# Editing a minibinder against a PilZ domain protein

The target is a PilZ domain-containing protein from an unclassified Elusimicrobiota bacterium, and the sequence shown may be just one domain of it.

Target sequence: MSERLYDSYERKYKRASTAILLDMAPVDSLTRKSRGCIVDLSLGGMAVESETDYKMDREILLSINLPIRITGKIVRKEWNTQENLYNYGIEYTKISFFDKLRLKKYVKTLIKLLTGARS

The starting design is a helical minibinder of 94 residues: SQEEALAIVLRVYRALQLLADSGDPEYADAGKVKKKFNKALLGAKSTDPEDIQKAAEEFLKKGDPRYKYLAELKAEDVSSPEAVKKFLKRKAAQ

A model of the two together, with the target as the first chain:
């Protein structure tokens, strides 16, 4: 049986293509802050462009000025030679219950802002 | 406000993305401009949305005149690539 009821209701996390600045710091060196630009944001992870070189698998504290704090792990790293930027894929590893609620609301707001669904 | 500042920055980004994805030769450079826009935001004074908006506006002001007015986009203007193009042609005519 190729189709099941829960498959028709199954959805991936919605992704918001975006340009949001955040602060990044390795969890083991929080004073070494750097900046990234979030280019894709979801409830499970984000894609970030940054000038800072981080190793794969490094855990990063991600701070969006709202505030939302997320610890994430670098799971993808690419160098863009044309723009001299790293492109990071980040998977969230630690987020408090309340920050998760704020993130959910924030992603919903981003989608509204981009689609024109404003009240 | 911070929400308004964020919305402005997001609409600029979305407009460039829509133009780049449209495949229109007139806007063939939009993808490159989008990447330079993101890089320019890294130079903002802080991560405060109003500082990010300022960096975005400065980038647009110094760049290609076709994109100068993107900070004035409204939500309806970024609903499709056609809406973005209509906005830009309207602004070029004034």
């Amino acid at each position: 049986m190729s189709e099941r009821l829960y498959d028709s209701y199954e959805r991936k996390y919605k992704r918001a293509s975006t340009a949001i600045l955040l602060d990044m710091a390795p969890v083991d060196s929080l004073t070494r802050k750097s900046r990234g630009c979030i280019v894709d944001l979801s409830l499970g992870g984000m894609a970030v462009e940054s000038e800072t070189d981080y190793k794969m698998d490094r855990e990063i504290l991600l701070s969006i000025n709202l505030p939302i704090r997320i610890t994430g792990k670098i799971v993808r790293k690419e160098w863009n030679t044309q723009e001299n930027l790293y492109n990071y894929g980040i998977e969230y590893t630690k987020i408090s219950f309340f920050d998760k609620l704020r993130l959910k609301k924030y992603v919903k707001t981003l989608i509204k802002l981009l689609t024109g669904a404003r009240s | 406000s911070q929400e308004e500042a964020l919305a402005i920055v997001l609409r600029v980004y979305r407009a460039l993305q829509l133009l780049a994805d449209s495949g229109d030769p007139e806007y063939a450079d939009a993808g490159k401009v989008k990447k330079k826009f993101n890089k320019a935001l890294l130079g903002a004074k802080s991560t405060d949305p109003e500082d990010i908006q300022k960096a975005a506006e400065e980038f647009l002001k110094k760049g290609d005149p076709r994109y100068k007015y993107l900070a004035e986009l409204k939500a309806e203007d970024v609903s499709s690539p056609e809406a973005v193009k209509k906005f830009l042609k309207r602004k070029a005519a004034q």

The site spans a helix bearing target Y106, L110, L113 and L114, a loop at S17 to A19, and strands carrying L21, R35, C37 and L85. The binder meets it mainly through its first two helices and the loop that follows them. All structures and binding effects here are computed estimates and would need confirming by experiment.

Each variant is made from, and compared with, the best design so far. Edits always name binder residues.

## 1. R11A

R11A is predicted to weaken binding. In helix 1, R11 only grazes target L113, yet with alanine there the binder cannot be placed reliably. So light a contact does not explain the loss, and the starting design stays.

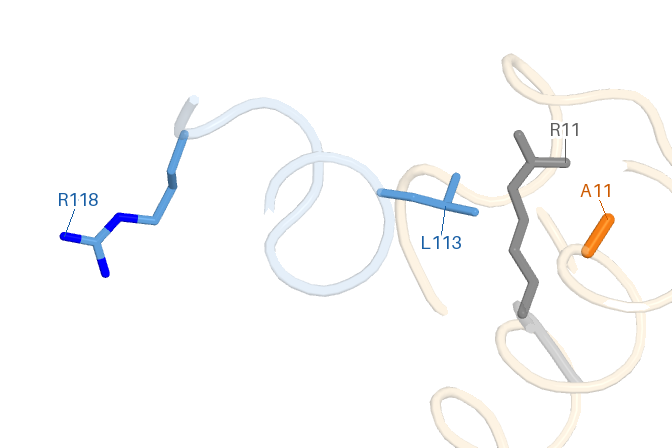
R11A near target L113 and R118, with the old side chain gray, the new one orange and target residues blue. The close-ups each come from a single predicted structure, whose polar contacts are dashed; the discussion ignores those that don't recur across predictions.

## 2. L10F and Q17F

Together, L10F and Q17F are computed to be unfavorable. In helix 1, L10 rests against target T18 and L110, while Q17 hydrogen bonds to target S17. The variant has no dependable binding pose. One ring might crowd the space around position 10 and the other cannot make glutamine's hydrogen bond, but their effects cannot be separated.

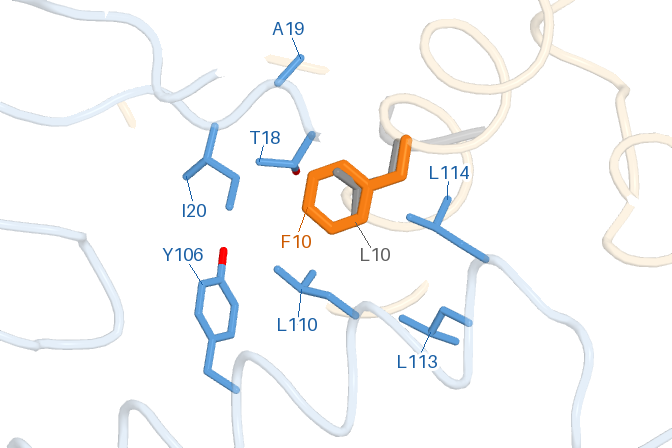
L10F with target T18, A19, I20, Y106, L110, L113 and L114.

## 3. I52K

The prediction for I52K is weaker binding. I52, in helix 3, lies against target L21, and lysine leaves the complex without a well-defined arrangement. A long, charged side chain probably makes a poor neighbor for this leucine.

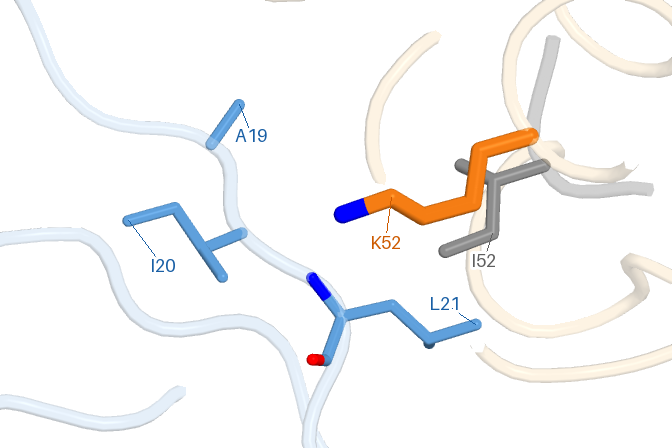
I52K beside target A19, I20 and L21.

## 4. L6F

L6F is also predicted to weaken binding. L6 reaches from helix 1 to target Y106, and with phenylalanine the binder's position becomes uncertain. Pairing two aromatic rings can be favorable, but the space beside this target helix may fit a flexible leucine better than a broad, rigid ring.

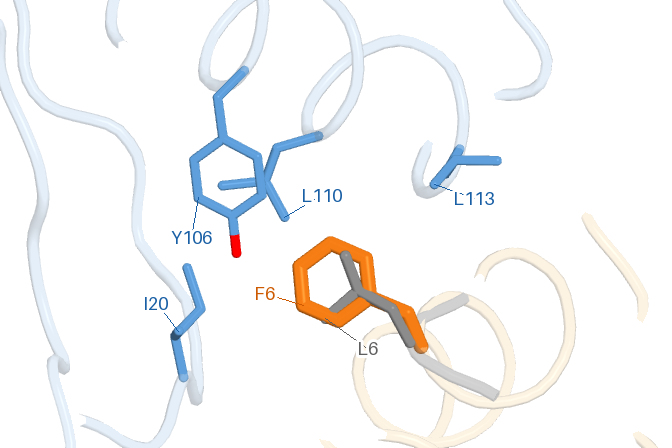
L6F with target I20, Y106, L110 and L113.

## 5. N38R

N38R is predicted to strengthen binding greatly. In helix 2, N38 touches target C37. Arginine keeps that contact, extends over target V39 and forms a salt bridge with target E49. The gain plausibly comes from using the whole side chain, with its nonpolar stem lying along the strand and its charged tip meeting an acid. This variant becomes the best design so far.

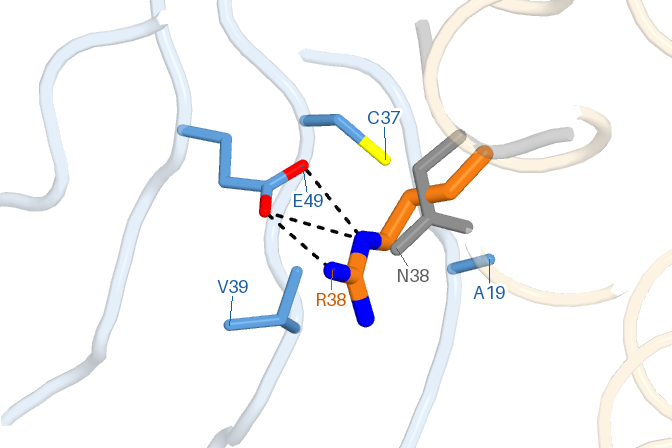
N38R with target A19, C37, V39 and E49.

## 6. L42R

L42R is computed to be strongly unfavorable. L42, in helix 2, covers target R35, G36 and C37, and its backbone hydrogen bonds to R35. Arginine retains that bond but trades the packing for target L21 and L85 and a salt bridge with E49. Meanwhile, binder K39 loses its hydrogen bond to the backbone of target E83 and its contact with L85.

Binder R38 already pairs with E49, so another positive charge probably offers too little to repay the disruption. Leucine stays.

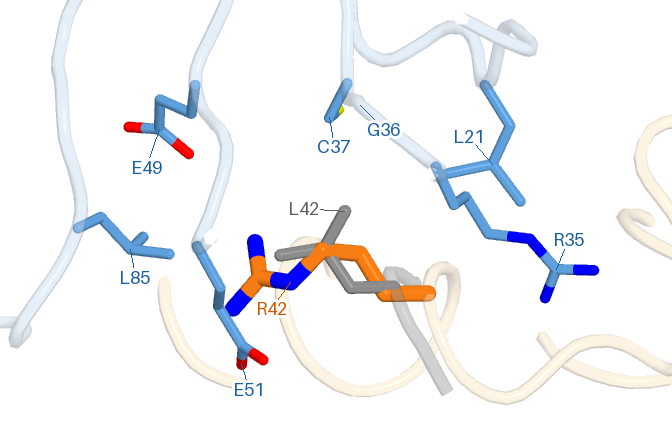
L42R among target L21, R35, G36, C37, E49, E51 and L85.

## 7. L41V

L41V is predicted to weaken binding sharply. From helix 2, L41 fits against target A19 and L21, whereas the valine variant yields no trustworthy placement. Both residues are hydrophobic, but valine is shorter and branches next to the backbone, so it may lack the reach while also suiting a helix less well.

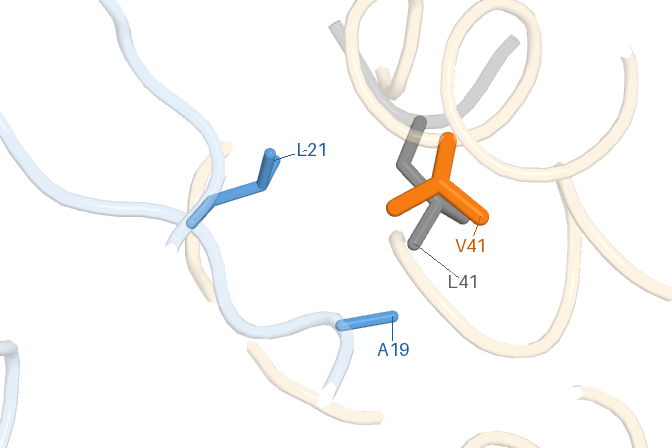
L41V beside target A19 and L21.

## 8. T47I and I52A

The pair T47I and I52A is computed to be favorable. T47, in the loop after helix 2, contacts target L21 and L22 and hydrogen bonds to D23. Isoleucine gives up that bond but nestles against L21, L22, D23, R35, I64 and N65. At position 52, alanine only brushes the L21 that isoleucine leaned on.

Broader packing by the loop could explain the gain, as could less bulk at 52, and neither edit is tested alone. Both are carried forward into the best design so far.

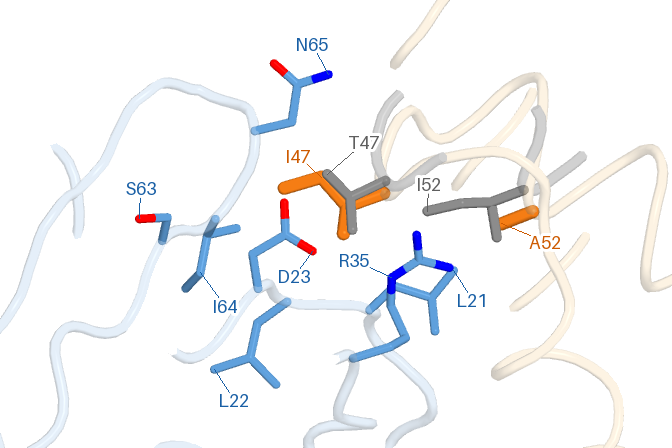
T47I and I52A with target L21, L22, D23, R35, S63, I64 and N65.

## 9. R11Q

R11Q leaves predicted binding essentially unchanged. Arginine skims target L113 and L114, while glutamine has no lasting target contact. Binder R14 gains a hydrogen bond to the backbone of target L114 and binder L41 meets target A19, but binder L6 and A7 lose contact with target L110 and L113, respectively.

The positive charge seems dispensable. Given the alanine result in an earlier background, a longer polar side chain may help here indirectly. R11 is kept.

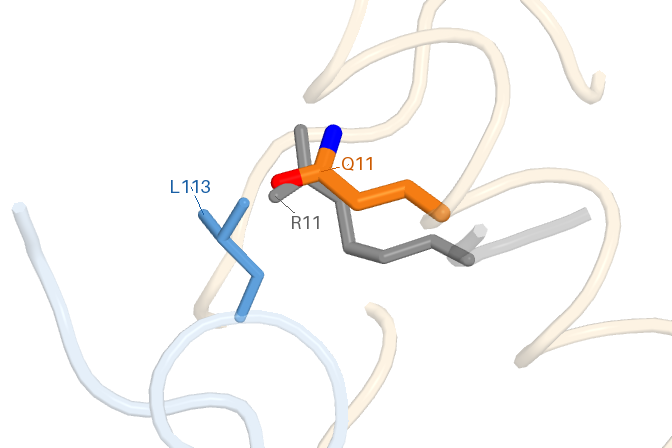
R11Q near target L113.

## 10. Q2H and D48H

Q2H with D48H is computed to be about neutral. In helix 1, histidine turns Q2's faint contact with target N65 into closer packing. In the loop, H48 gives up D48's hydrogen bond to that same asparagine. Binder L41 also gains contact with target A19, while binder L42 loses its backbone bond to target R35. These shifts may cancel, and neither edit is adopted.

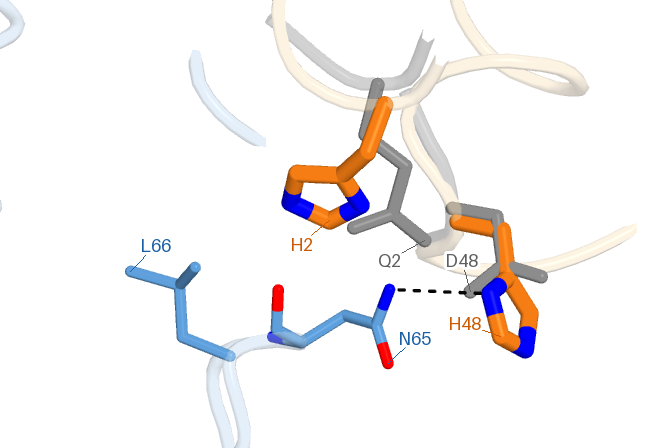
Q2H and D48H near target N65 and L66.

## 11. L10I and D48Q

Combining L10I with D48Q is predicted to weaken binding. L10 now sits against target A19, whereas isoleucine makes only glancing contacts with T18, A19, I20, L110 and L113. Q48 loses the hydrogen bond to target N65. A new salt bridge from binder R38 to target E83, and contact between binder P49 and N65, do not make up the difference.

Variant 10 lost the same N65 bond at no net cost, which casts suspicion on isoleucine's shape without isolating it.

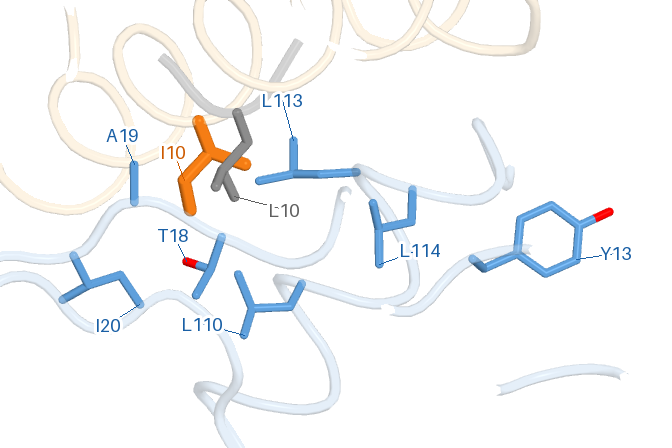
L10I with target Y13, T18, A19, I20, L110, L113 and L114.

## 12. K36H

K36H makes no appreciable difference to predicted binding. K36, in helix 2, forms a salt bridge with target E83, which histidine hardly reaches. This charge pair on a target loop apparently contributes little, perhaps because water competes for both partners. Lysine remains.

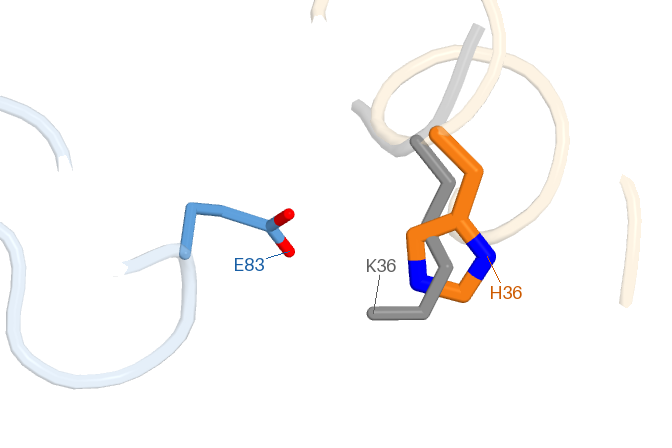
K36H beside target E83.

## 13. A75V

With A75V, computed binding stays about the same. A75, in helix 5, lightly touches the target from L113 to G116, and valine settles against T115. Extra packing at the end of this target helix seems to bring little, and the edit is not kept.

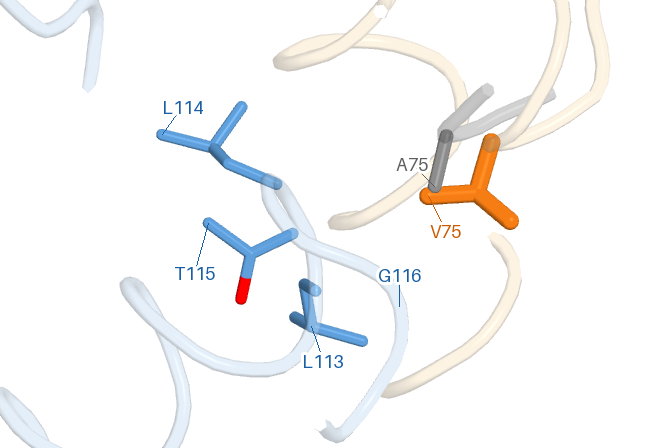
A75V near target L113, L114, T115 and G116.

## 14. L10T

L10T is computed to be unfavorable. In place of leucine's packing against target A19, threonine hydrogen bonds to the A19 backbone and contacts T18 and L114. Binder L6 and A52 gain contact with target I20 and L21, respectively, but binder R38 comes away from target C37 and V39, and binder K39 from target L85.

This edit isolates position 10. Along with the phenylalanine and isoleucine variants, it suggests that leucine's size and shape help seat the whole binder, which a new hydrogen bond does not replace.

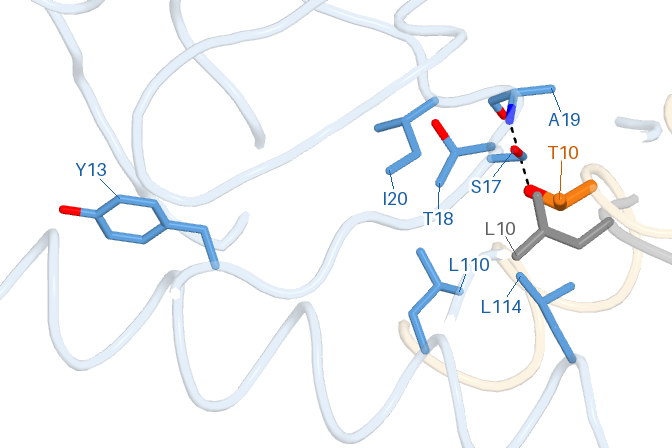
L10T with target Y13, S17, T18, A19, I20, L110 and L114.

## 15. L41P

A large loss of binding is predicted for L41P. Leucine leans on target L21, and with proline no convincing complex emerges. Proline lacks the backbone NH that a helix needs and may distort helix 2. Like valine, it also falls short of leucine's reach.

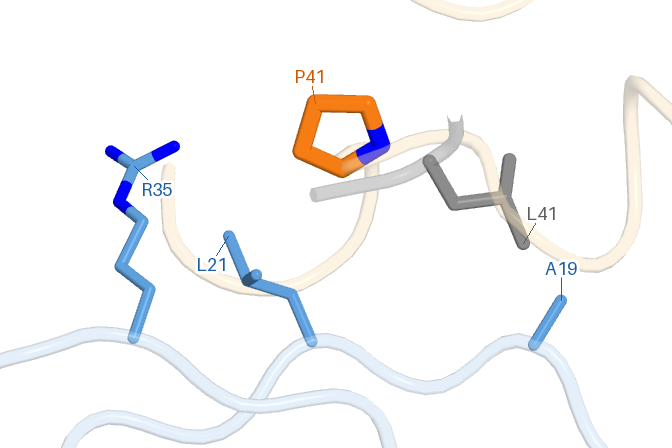
L41P near target A19, L21 and R35.

## 16. Y13N

Y13N is predicted to strengthen binding. In helix 1, binder Y13 lies across target S17, T18 and A19 and hydrogen bonds to S17. Asparagine keeps an S17 bond and the A19 contact, and adds hydrogen bonds to the backbone of S17 and T18. Binder R38, P49 and A52 gain packing against target A19, N65 and L21, respectively, though R38 packs less against target E49.

A compact amide probably matches the loop's available backbone groups better than a large ring does. This is now the best design so far.

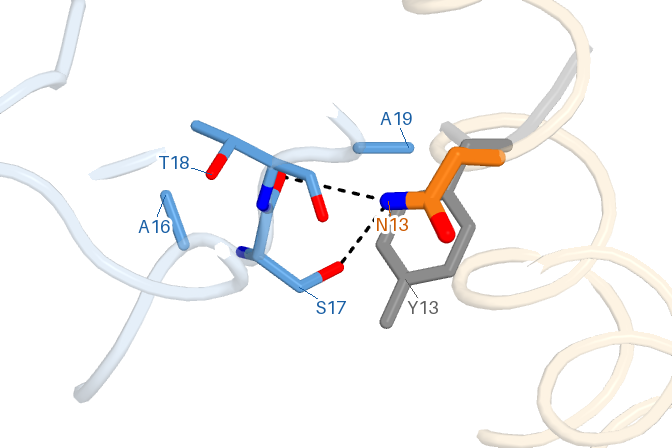
Y13N with target A16, S17, T18 and A19.

## 17. V33S and I47S

V33S and I47S together are computed to have little net effect. Position 33, in helix 2, makes no persistent target contact with either residue. S47 sheds most of isoleucine's packing but still touches target L21 and hydrogen bonds to D23, as threonine did. Binder N13 loses its bond to the backbone of target S17.

A polar bond may substitute for packing at 47, which cautions against crediting T47I alone for the gain in variant 8. Neither serine is retained.

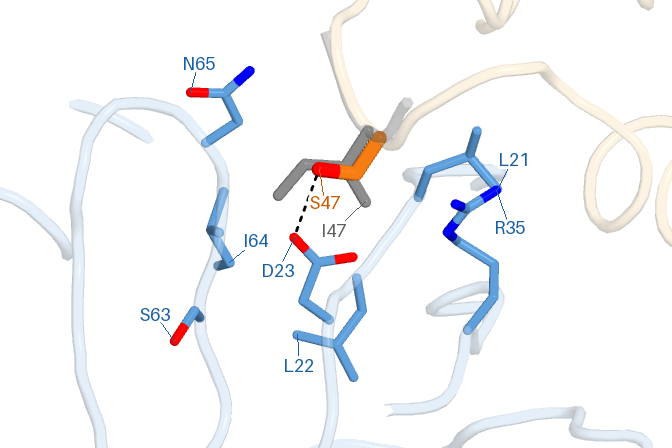
I47S with target L21, L22, D23, R35, S63, I64 and N65.

## 18. L18I and A52S

Predicted binding holds about level with L18I and A52S. Position 18, in helix 1, has no sustained target contact before or after. At 52, serine loosens alanine's contact with target L21. A small polar residue appears tolerable where lysine was not, but the pair is not adopted.

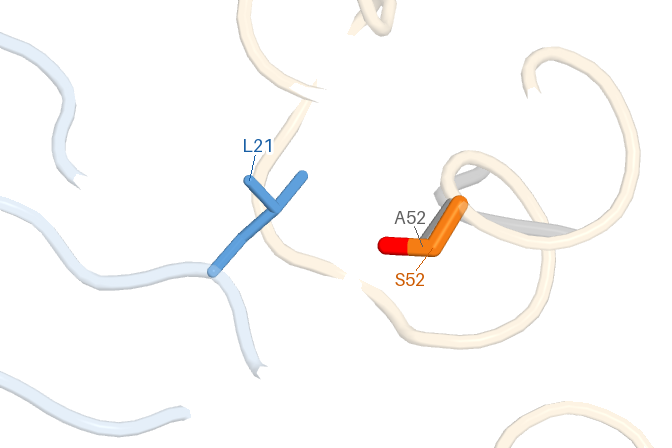
A52S beside target L21.

## The resulting design

The best design overall is variant 16, which carries Y13N, N38R, T47I and I52A. It is predicted to bind much more strongly than the starting design, with a confidently modelled interface.

Final sequence: SQEEALAIVLRVNRALQLLADSGDPEYADAGKVKKKFRKALLGAKSIDPEDAQKAAEEFLKKGDPRYKYLAELKAEDVSSPEAVKKFLKRKAAQ

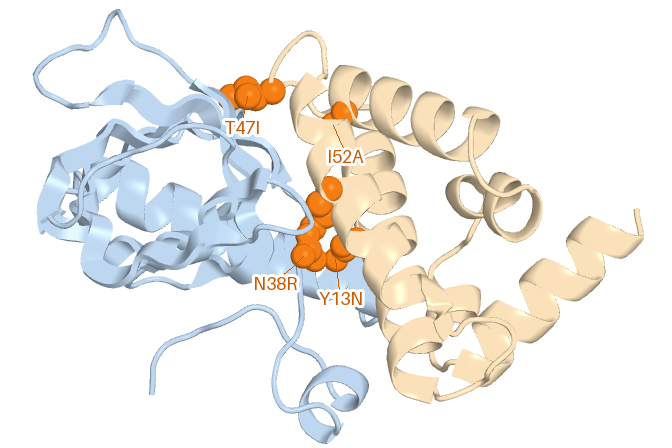
The whole final complex, with the target pale blue, the binder pale orange and side chains that differ from the start as orange spheres.

## What this target wants from a binder

The predictions favor leucine at binder positions 6 and 10, facing the target's hydrophobic helix and nearby loop, and at 41 and 42, covering target L21 and the R35 to C37 strand. They favor arginine at 38, long enough to lie over target C37 and V39 and pair with E49, and asparagine at 13 to bond with the backbone of target S17 and T18.

Near target L21, isoleucine at 47 with alanine at 52 is favored as a pair, although serine appears tolerable at either. Position 11 accepts arginine or glutamine.

The predictions argue against phenylalanine at 6, threonine at 10, alanine at 11, valine or proline at 41, arginine at 42 and lysine at 52. Phenylalanine and isoleucine at 10 are suspect too, though tested only alongside other edits. An added salt bridge or hydrogen bond is not expected to help if it unsettles the packing around it.